Target: Fluoroacetyl-CoA-specific thioesterase-like domain-containing protein, from Eubacteriales

Target sequence: MLETGIRGEAKEVVSESNSAQAMKSGELKVYATPSMIALMEQAAYKSVAAELEEGKGTVGTLMNVSHISATPLGMEVTAKSELVEIDRKRLVFKVEAFDERGRIGEGTHERFMIDNEKFQEKANNK

Starting binder sequence: SELEFELAQAQNLLGVIDMLLDEIEEMPPGDDDRDQLLDDVEMLLRNLEAIRERNDPAAFEPEERLAREYRARFERLAREQREREARRAAR

Predicted structure:
Amino acid sequence: MLETGIRGEAKEVVSESNSAQAMKSGELKVYATPSMIALMEQAAYKSVAAELEEGKGTVGTLMNVSHISATPLGMEVTAKSELVEIDRKRLVFKVEAFDERGRIGEGTHERFMIDNEKFQEKANNK
Amino acid sequence: SELEFELAQAQNLLGVIDMLLDEIEEMPPGDDDRDQLLDDVEMLLRNLEAIRERNDPAAFEPEERLAREYRARFERLAREQREREARRAAR
């Protein structure tokens, strides 16, 4: 059942491939902001996937987060989400990210429920 | 980069708006659910406009054209809704 309070989690280890240098979001070998955002999205969208009807999914429509601490190569990062508001097709999540030393990011993320096949067809034919 | 992320968000917004507008066009004017979908479209258009305001307009030229087109569709459908509701209230 889709309801507020649903929580999600996703983890990865900082490596050269998800670093700012590799993602072209900076010159340093530290965890990239785009990588943190992607991990936050992964936590959120997977947390509700089983509660949706077959053939339905979500797409991200807002990401308003701060990345407040750098994380070096080799350290594990964890993104956490909580579904805090449901407004018909609109879902609002609180998102956070942590490394082994503490919180490295936080904010809000919104997703919209869509029909997967229909949305994909419109994207392909735009 | 941060621009690439913002562009991806704008593209998702445009896709959702297009789908909602199609759904709205299949609903009878004056339907309460149609009105709620129109509210969703307006909110998403505002989110898209906010992305545009914080970025270089030249980077968003294809998205800008679609945004204007979808804004026009929205305004037409919203006008149809208001006119039907006004007729219903007058009875």
């Amino acid at each position: 059942m889709l309801e507020t309070g649903i929580r999600g989690e996703a983890k990865e280890v900082v490596s050269e491939s998800n670093s700012a240098q590799a993602m072209k979001s900076g010159e340093l070998k530290v965890y990239a902001t785009p990588s943190m955002i992607a991990l936050m999205e992964q936590a959120a969208y997977k947390s509700v996937a089983a509660e949706l009807e077959e053939g339905k999914g979500t797409v991200g429509t807002l990401m308003n987060v701060s990345h407040i601490s750098a994380t070096p190569l080799g350290m594990e990062v964890t993104a956490k989400s909580e579904l805090v508001e449901i407004d018909r097709k609109r879902l609002v999540f609180k998102v956070e990210a942590f490394d082994e030393r503490g919180r490295i990011g936080e904010g809000t993320h919104e997703r919209f429920m869509i029909d997967n096949e229909k949305f994909q067809e419109k994207a392909n034919n735009k | 980069s941060e621009l690439e992320f913002e562009l991806a968000q704008a593209q998702n917004l445009l896709g959702v708006i297009d789908m909602l507008l199609d759904e709205i066009e299949e609903m009878p004017p004056g339907d309460d659910d149609r009105d709620q979908l129109l509210d969703d479209v307006e909110m998403l258009l505002r989110n898209l406009e906010a992305i545009r305001e914080r970025n270089d307009p030249a980077a968003f030229e294809p998205e800008e054209r679609l945004a204007r087109e979808y804004r026009a569709r929205f305004e037409r459908l919203a006008r149809e809704q208001r006119e039907r509701e006004a007729r219903r209230a007058a009875r």

Every structure and every outcome below is a computed prediction; none of it comes from a binding experiment.

## Variant 1: L13F

This variant makes one replacement, L13F, in the binder's first helix, and it is computed to be strongly unfavorable. In the parent sequence, the starting binder, Leu13 rests against the target's Thr61. The larger, aromatic Phe13 has no position that the model settles on with confidence, so that contact can no longer be counted on. A likely reason is size: the space beside Thr61 seems to suit a medium-sized aliphatic side chain better than a bulky ring. The parent sequence is unchanged.

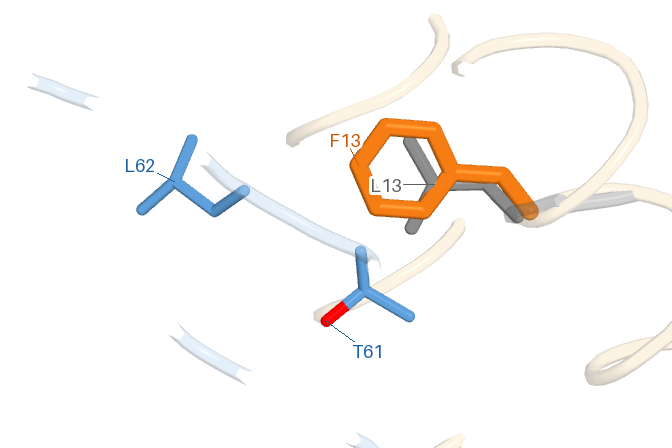
Close-up of L13F, with the old side chain in gray, the new one in orange and the target's Thr61 and Leu62 in blue. Here and below, any dashes link polar atoms that lie close in one sampled model; the description keeps to bonds found in a majority of the models.

## Variant 2: L20V, D22N

Two replacements in the first helix, L20V and D22N, are made together, and the pair is a poorer predicted binder than the parent sequence. Leu20 sits against the target's Phe112, while Asp22 forms a salt bridge with the target's Lys122. After the change, neither Val20 nor Asn22 is placed with confidence. Valine offers less nonpolar surface, and asparagine has no charge to pair with a lysine, so either change could plausibly weaken the modelled interface. The two were not separated, and the loss cannot be assigned to one of them. The parent sequence stays as it was.

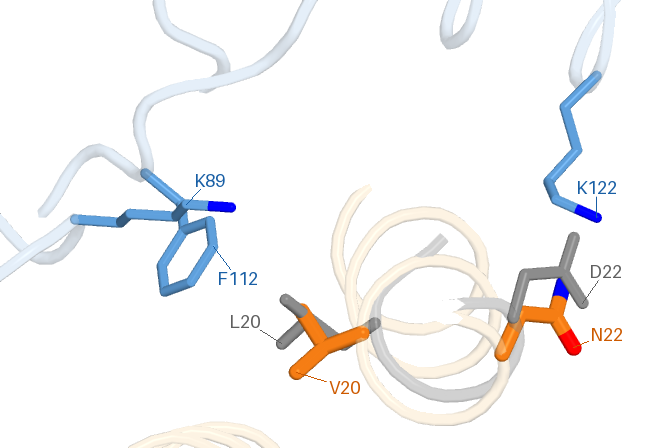
Close-up of L20V and D22N, with the target's Lys89, Phe112 and Lys122 drawn.

## Variant 3: Q9L

The replacement here is Q9L, also in the first helix, and with it the modelled interface improves. The side chain of Gln9 hydrogen-bonds to the backbone of the target's Leu62. Leu9 gives up that bond and instead lies against Gly60, Thr61 and Leu62 of the same target strand. Elsewhere, the binder's Met19 loses its contact with the target's Ile114, which evidently does not cancel the gain. The inference is that nonpolar contact along this strand is worth more here than one polar bond. Q9L is carried forward into the parent sequence.

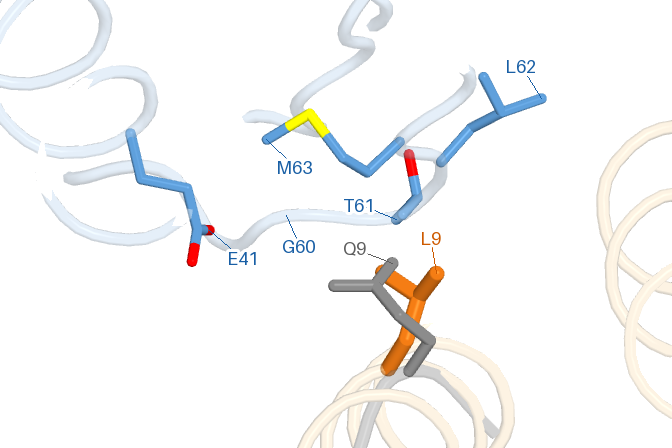
Close-up of Q9L, with the target's Glu41, Gly60, Thr61, Leu62 and Met63 drawn.

## Variant 4: M43H

M43H moves attention to the binder's second helix, and the replacement is expected to help. Met43 lies against the target's Arg90. His43 keeps that contact and adds a hydrogen bond to the target's Glu110. Nearby, the binder's Asn47 now hydrogen-bonds to Glu110 as well, and to the backbone of Thr61. One contact goes the other way: the salt bridge between the binder's Glu23 and the target's Lys89 is no longer seen. A polar side chain probably suits this spot because the neighboring target residues, Arg90 and Glu110, are both charged. The parent sequence now includes M43H.

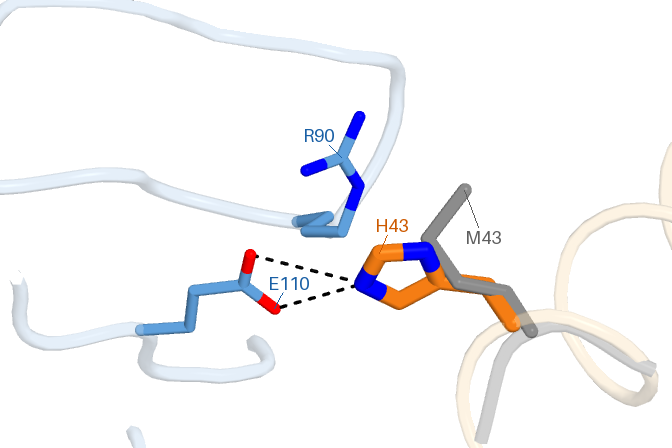
Close-up of M43H, with the target's Arg90 and Glu110 drawn.

## Variant 5: L13I, Q36D

This variant combines L13I in the first helix with Q36D in the second, and together they make a better predicted binder. Ile13 keeps the contact with the target's Thr61 that Leu13 had. At position 36, Gln36 both touches and hydrogen-bonds to the target's Arg88; Asp36 still lies against Arg88, though the hydrogen bond is not listed. The salt bridge between the binder's Glu23 and the target's Lys89 returns. A negative charge facing Arg88 is a reasonable explanation, but the replacements were made together and the share of each is unknown. Both are carried forward.

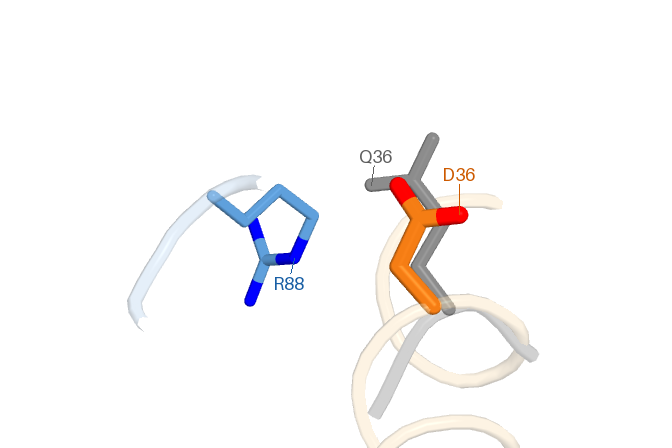
Close-up of Q36D, with the target's Arg88 drawn.

## Variant 6: F5W

F5W exchanges one aromatic side chain for a larger one near the start of the first helix, and it is computed to be neutral. Phe5 lies against the target's Ile37 and Met63. Trp5 keeps both contacts and adds Pro34, while the binder's Leu9 also reaches Met63. The extra contacts bring no predicted gain, and nothing in the model says why. The parent sequence keeps Phe5.

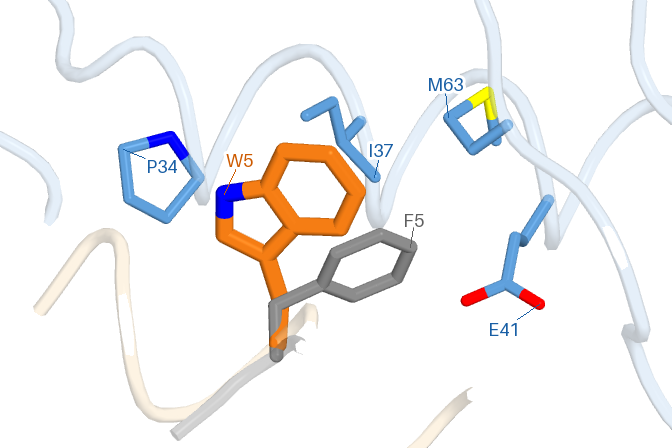
Close-up of F5W, with the target's Pro34, Ile37, Glu41 and Met63 drawn.

## Variant 7: S1W, V16W

Tryptophan is introduced twice, by S1W at the binder's first residue and V16W in the middle of the first helix, and the modelled interface deteriorates sharply. Ser1 makes only marginal contact with the target's Met23, Lys24 and Pro34, whereas Val16 sits against Phe112. Neither new tryptophan is placed with confidence. Val16 is small and faces a target surface already occupied by a large ring, so crowding there is a plausible cause. Still, the pair was not split, and S1W may contribute. The parent sequence is retained.

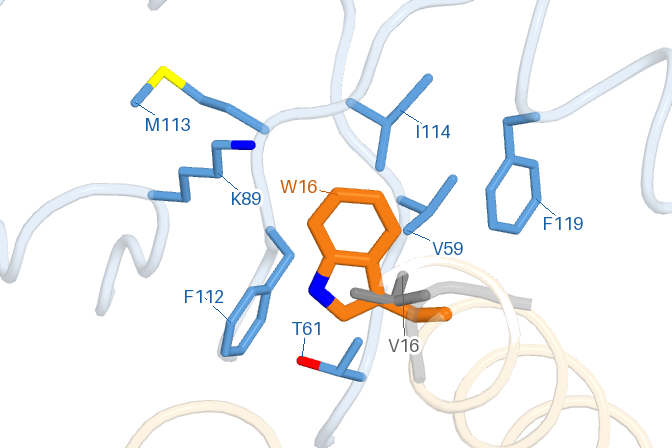
Close-up of V16W, with the target's Val59, Thr61, Lys89, Phe112, Met113, Ile114 and Phe119 drawn.

## Variant 8: N12V, D18W

N12V and D18W both replace polar first-helix residues with nonpolar or largely nonpolar ones, and the combination is expected to hurt. Asn12 touches the target's Val59, and its side chain hydrogen-bonds to the backbone of Gly60; Val12 keeps the first contact and loses the second. Asp18 touches Lys122 and forms a salt bridge with it; Trp18 keeps only the touch. The shared pattern is that contact survives while polar or charged pairing disappears, which probably accounts for the decline. Which loss matters more cannot be told. Neither replacement is kept.

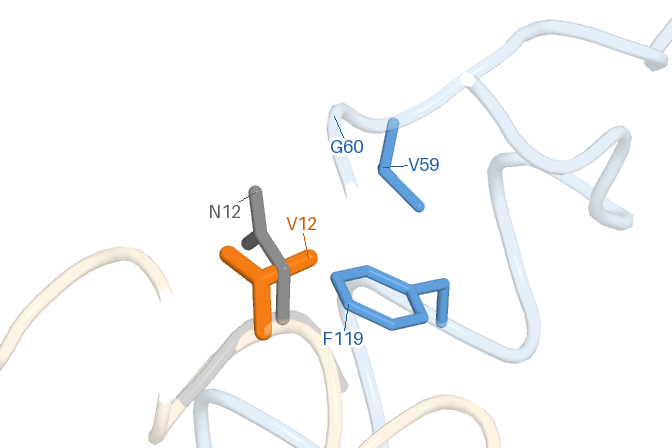
Close-up of N12V, with the target's Val59, Gly60 and Phe119 drawn.

## Variant 9: L37Y, R54N

In the second helix, L37Y and R54N are tried together, and the result is computed to be no different from the parent sequence. Neither Leu37 nor Arg54 has a lasting contact with the target. Tyr37 comes just within reach of the target's Arg88 and Lys89, and Asn54 touches nothing. With so little change at the interface, a flat outcome is unsurprising. The parent sequence stands.

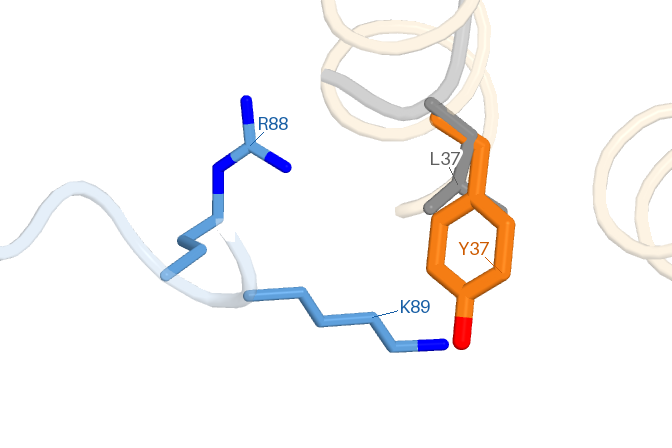
Close-up of L37Y, with the target's Arg88 and Lys89 drawn.

## Variant 10: D35G

D35G removes a charged side chain from the second helix, and predicted binding is essentially unchanged. Asp35 has no stable contact with the target, and Gly35, which has no side chain beyond a hydrogen, has none either. Although the neighboring Asp36 lies against Arg88, position 35 appears to take no direct part. The parent sequence keeps Asp35.

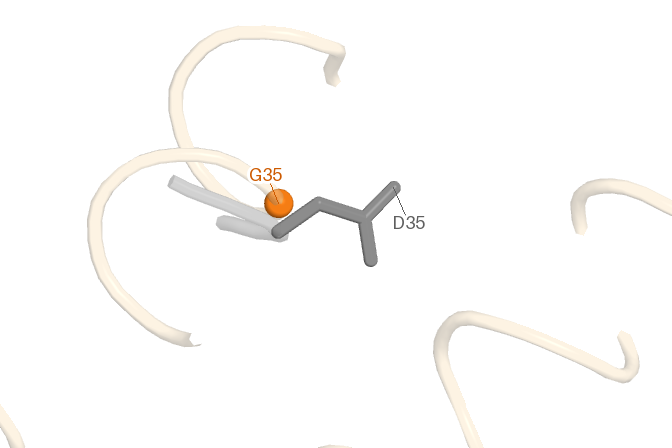
Close-up of D35G, where no target residue is close enough to be drawn.

## Variant 11: M19L

M19L swaps one nonpolar side chain for another in the first helix, and it is expected to make no real difference. Met19 lies against the target's Lys118, Phe119 and Lys122, and Leu19 touches the same three residues. Similar size and polarity would explain the similar result. Met19 remains in the parent sequence.

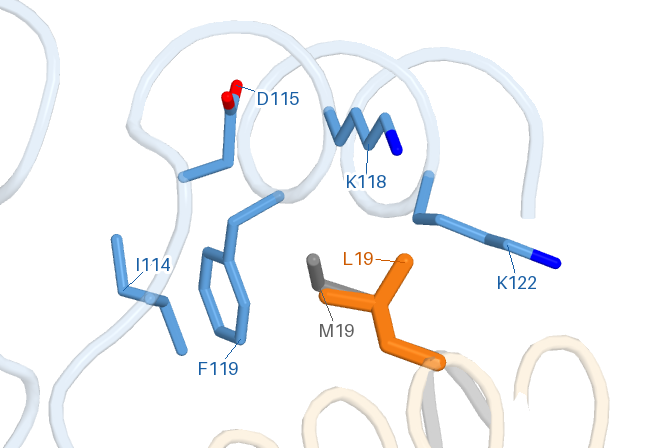
Close-up of M19L, with the target's Ile114, Asp115, Lys118, Phe119 and Lys122 drawn.

## Variant 12: D18E, M19L

Here M19L returns alongside D18E at the neighboring position, and the modelled interface neither improves nor deteriorates to any meaningful degree. Glu18 preserves both the contact and the salt bridge that Asp18 makes with the target's Lys122. Leu19 keeps Phe119 and Lys122 but no longer touches Lys118. Since aspartate and glutamate carry the same charge, either seems able to answer this lysine. The parent sequence is not altered.

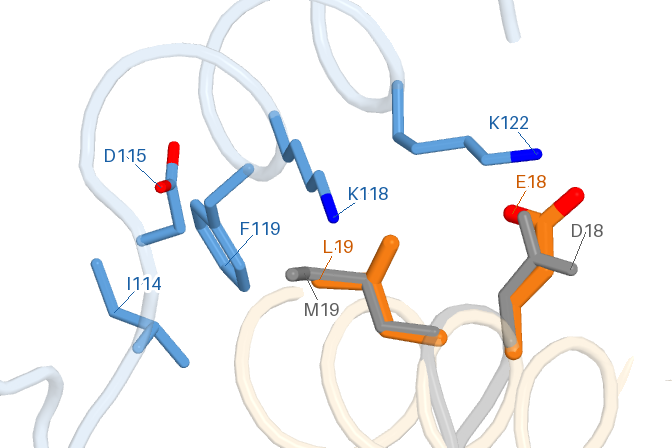
Close-up of M19L and D18E, with the target's Ile114, Asp115, Lys118, Phe119 and Lys122 drawn.

## Variant 13: E2M, F5V

E2M and F5V change two positions at the start of the first helix, and the pair is computed to be favorable. Glu2 has no steady contact with the target, but Met2 reaches Thr33, Pro34 and Ile37. Phe5 touches Ile37 and Met63; the smaller Val5 touches Pro34 and Ile37 instead. The backbone of the binder's Ser1 also gains a hydrogen bond with the backbone of the target's Met23. Trading a charged side chain for a nonpolar one beside Pro34 and Ile37 is a plausible source of the gain, though neither replacement was tested alone. Both enter the parent sequence.

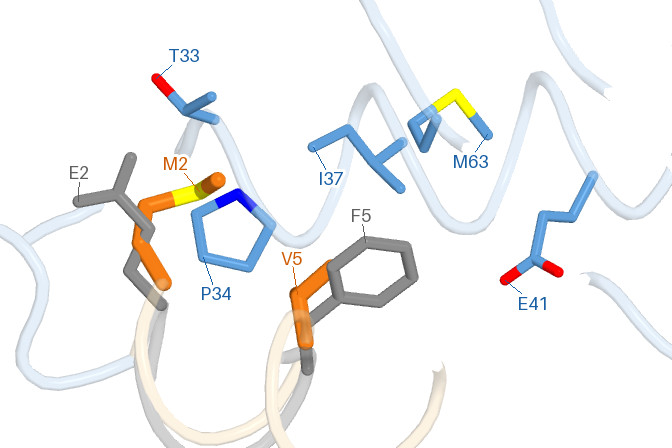
Close-up of F5V and E2M, with the target's Thr33, Pro34, Ile37, Glu41 and Met63 drawn.

## Variant 14: M19L, Q81E

M19L is paired this time with Q81E in the binder's third helix, and the variant is predicted to bind about as well as the parent sequence. Leu19 again touches the target's Lys118, Phe119 and Lys122, just as Met19 does. Gln81 has no steady target contact, and neither does Glu81, so the added charge has no evident partner. Neither replacement is carried forward.

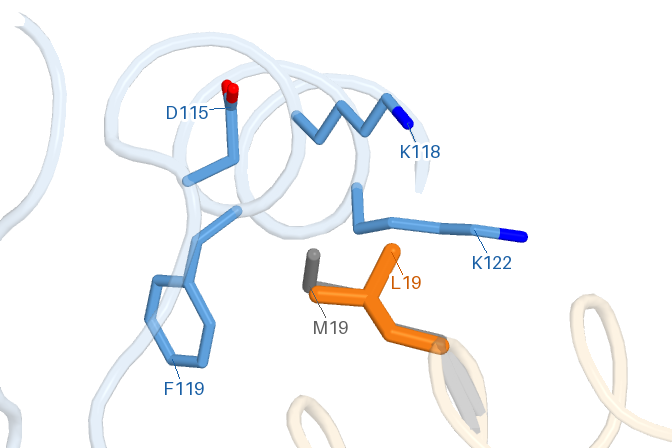
Close-up of M19L, with the target's Asp115, Lys118, Phe119 and Lys122 drawn.

## Variant 15: V16E, N47F

V16E in the first helix and N47F in the second are made together, and the variant is a much poorer predicted binder. Val16 lies against the target's Phe112 and Phe119. Glu16 keeps Phe112, loses Phe119 and gains a salt bridge with Lys89. Asn47 touches Leu62 and hydrogen-bonds to both Glu110 and the backbone of Thr61; Phe47 touches Leu62 and Glu110 but makes neither bond. The binder's Asp40 also ends up near the target's Asp87, a like charge. A charged group among aromatic rings and the lost hydrogen bonds could both contribute, in proportions the model does not reveal. The parent sequence stays.

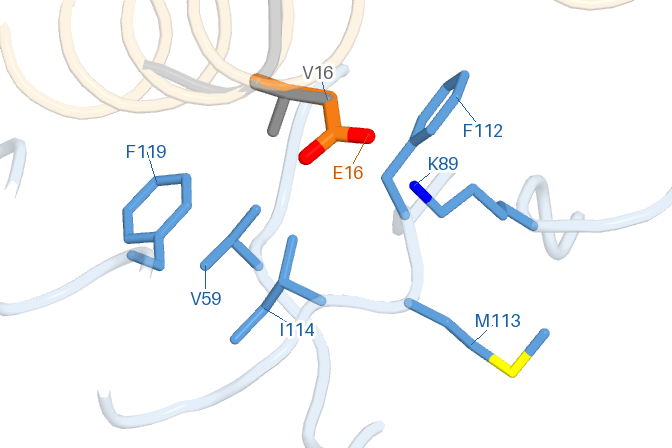
Close-up of V16E, with the target's Val59, Lys89, Phe112, Met113, Ile114 and Phe119 drawn.

## Variant 16: M19L

M19L is now tested alone in the parent sequence that carries Met2 and Val5, and it is again computed to be neutral. Both side chains lie against the target's Lys118, Phe119 and Lys122. The changes near the start of the helix do not appear to alter what this position accepts. Met19 stays.

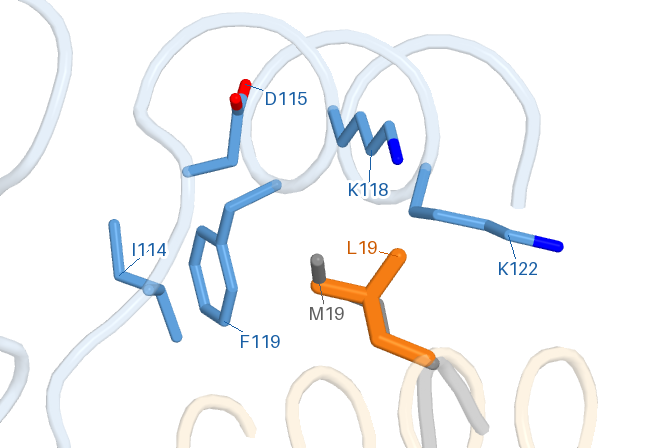
Close-up of M19L, with the target's Ile114, Asp115, Lys118, Phe119 and Lys122 drawn.

## Variant 17: R46G

R46G takes a long, charged side chain off the second helix, and the predicted outcome is level with the parent sequence. Neither Arg46 nor Gly46 has a steady contact with the target. Small shifts appear elsewhere: the binder's His43 now touches Glu110, while Val16 loses Phe119 and Asn47 loses its contact with Leu62. These do not add up to a clear effect in either direction. The parent sequence keeps Arg46.

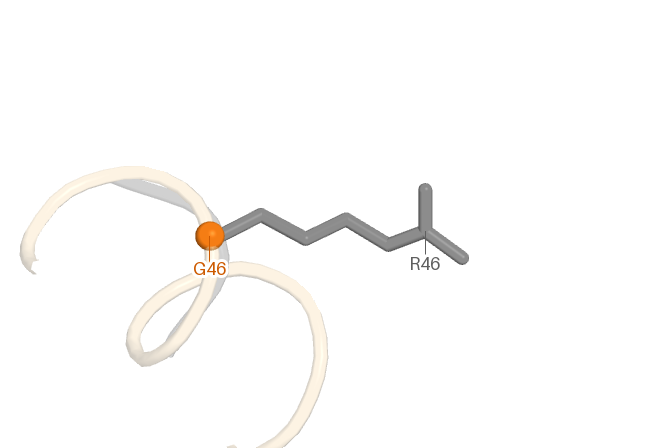
Close-up of R46G, where no target residue is close enough to be drawn.

## Final sequence

The best predicted binder is the parent sequence as it stood after E2M and F5V, which also carries Q9L, L13I, Q36D and M43H. It is computed to be far better than the starting binder, though whether it binds in reality is unknown.

Final binder sequence: SMLEVELALAQNILGVIDMLLDEIEEMPPGDDDRDDLLDDVEHLLRNLEAIRERNDPAAFEPEERLAREYRARFERLAREQREREARRAAR

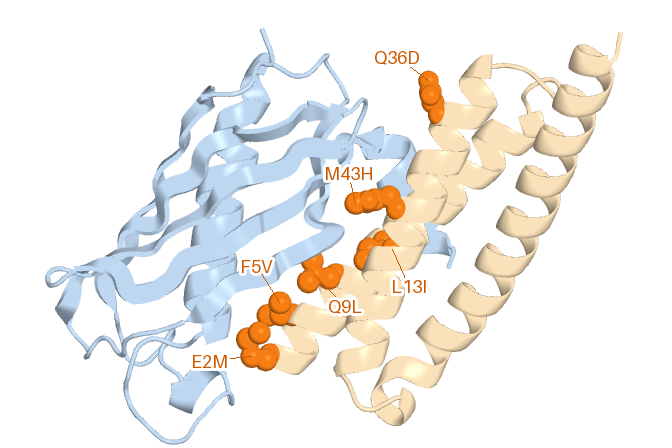
The whole final complex, with the target in pale blue, the binder in pale orange and the side chains that differ from the start shown as orange spheres.

## What this target wants from a binder

The predictions favor a first helix with a nonpolar face. Leucine at position 9 suits the target strand at Gly60 to Leu62, and methionine at 2 with valine at 5 suits Pro34 and Ile37, though those two were tested only as a pair. Position 13 favors isoleucine or leucine beside Thr61, and phenylalanine is best avoided. Position 16 appears to want a small nonpolar side chain near Phe112; tryptophan and glutamate there both came with large predicted losses, each alongside a second replacement. Position 19 accepts methionine or leucine equally.

Around that face, charge should be matched. An acid at 18, either aspartate or glutamate, answers Lys122, and Asp22 probably helps there too. In the second helix, Asp36 lies opposite Arg88, and His43 suits Arg90 and Glu110. Asparagine at 12 and 47 offers hydrogen bonds that valine and phenylalanine cannot replace, although each was lost together with another change.

Positions 35, 37, 46, 54 and 81 seem to matter little to the predicted interface. What the predictions warn against most is added bulk at 13 and, less certainly, bulk or charge at 16 and the loss of polar partners at 12, 18, 22 and 47.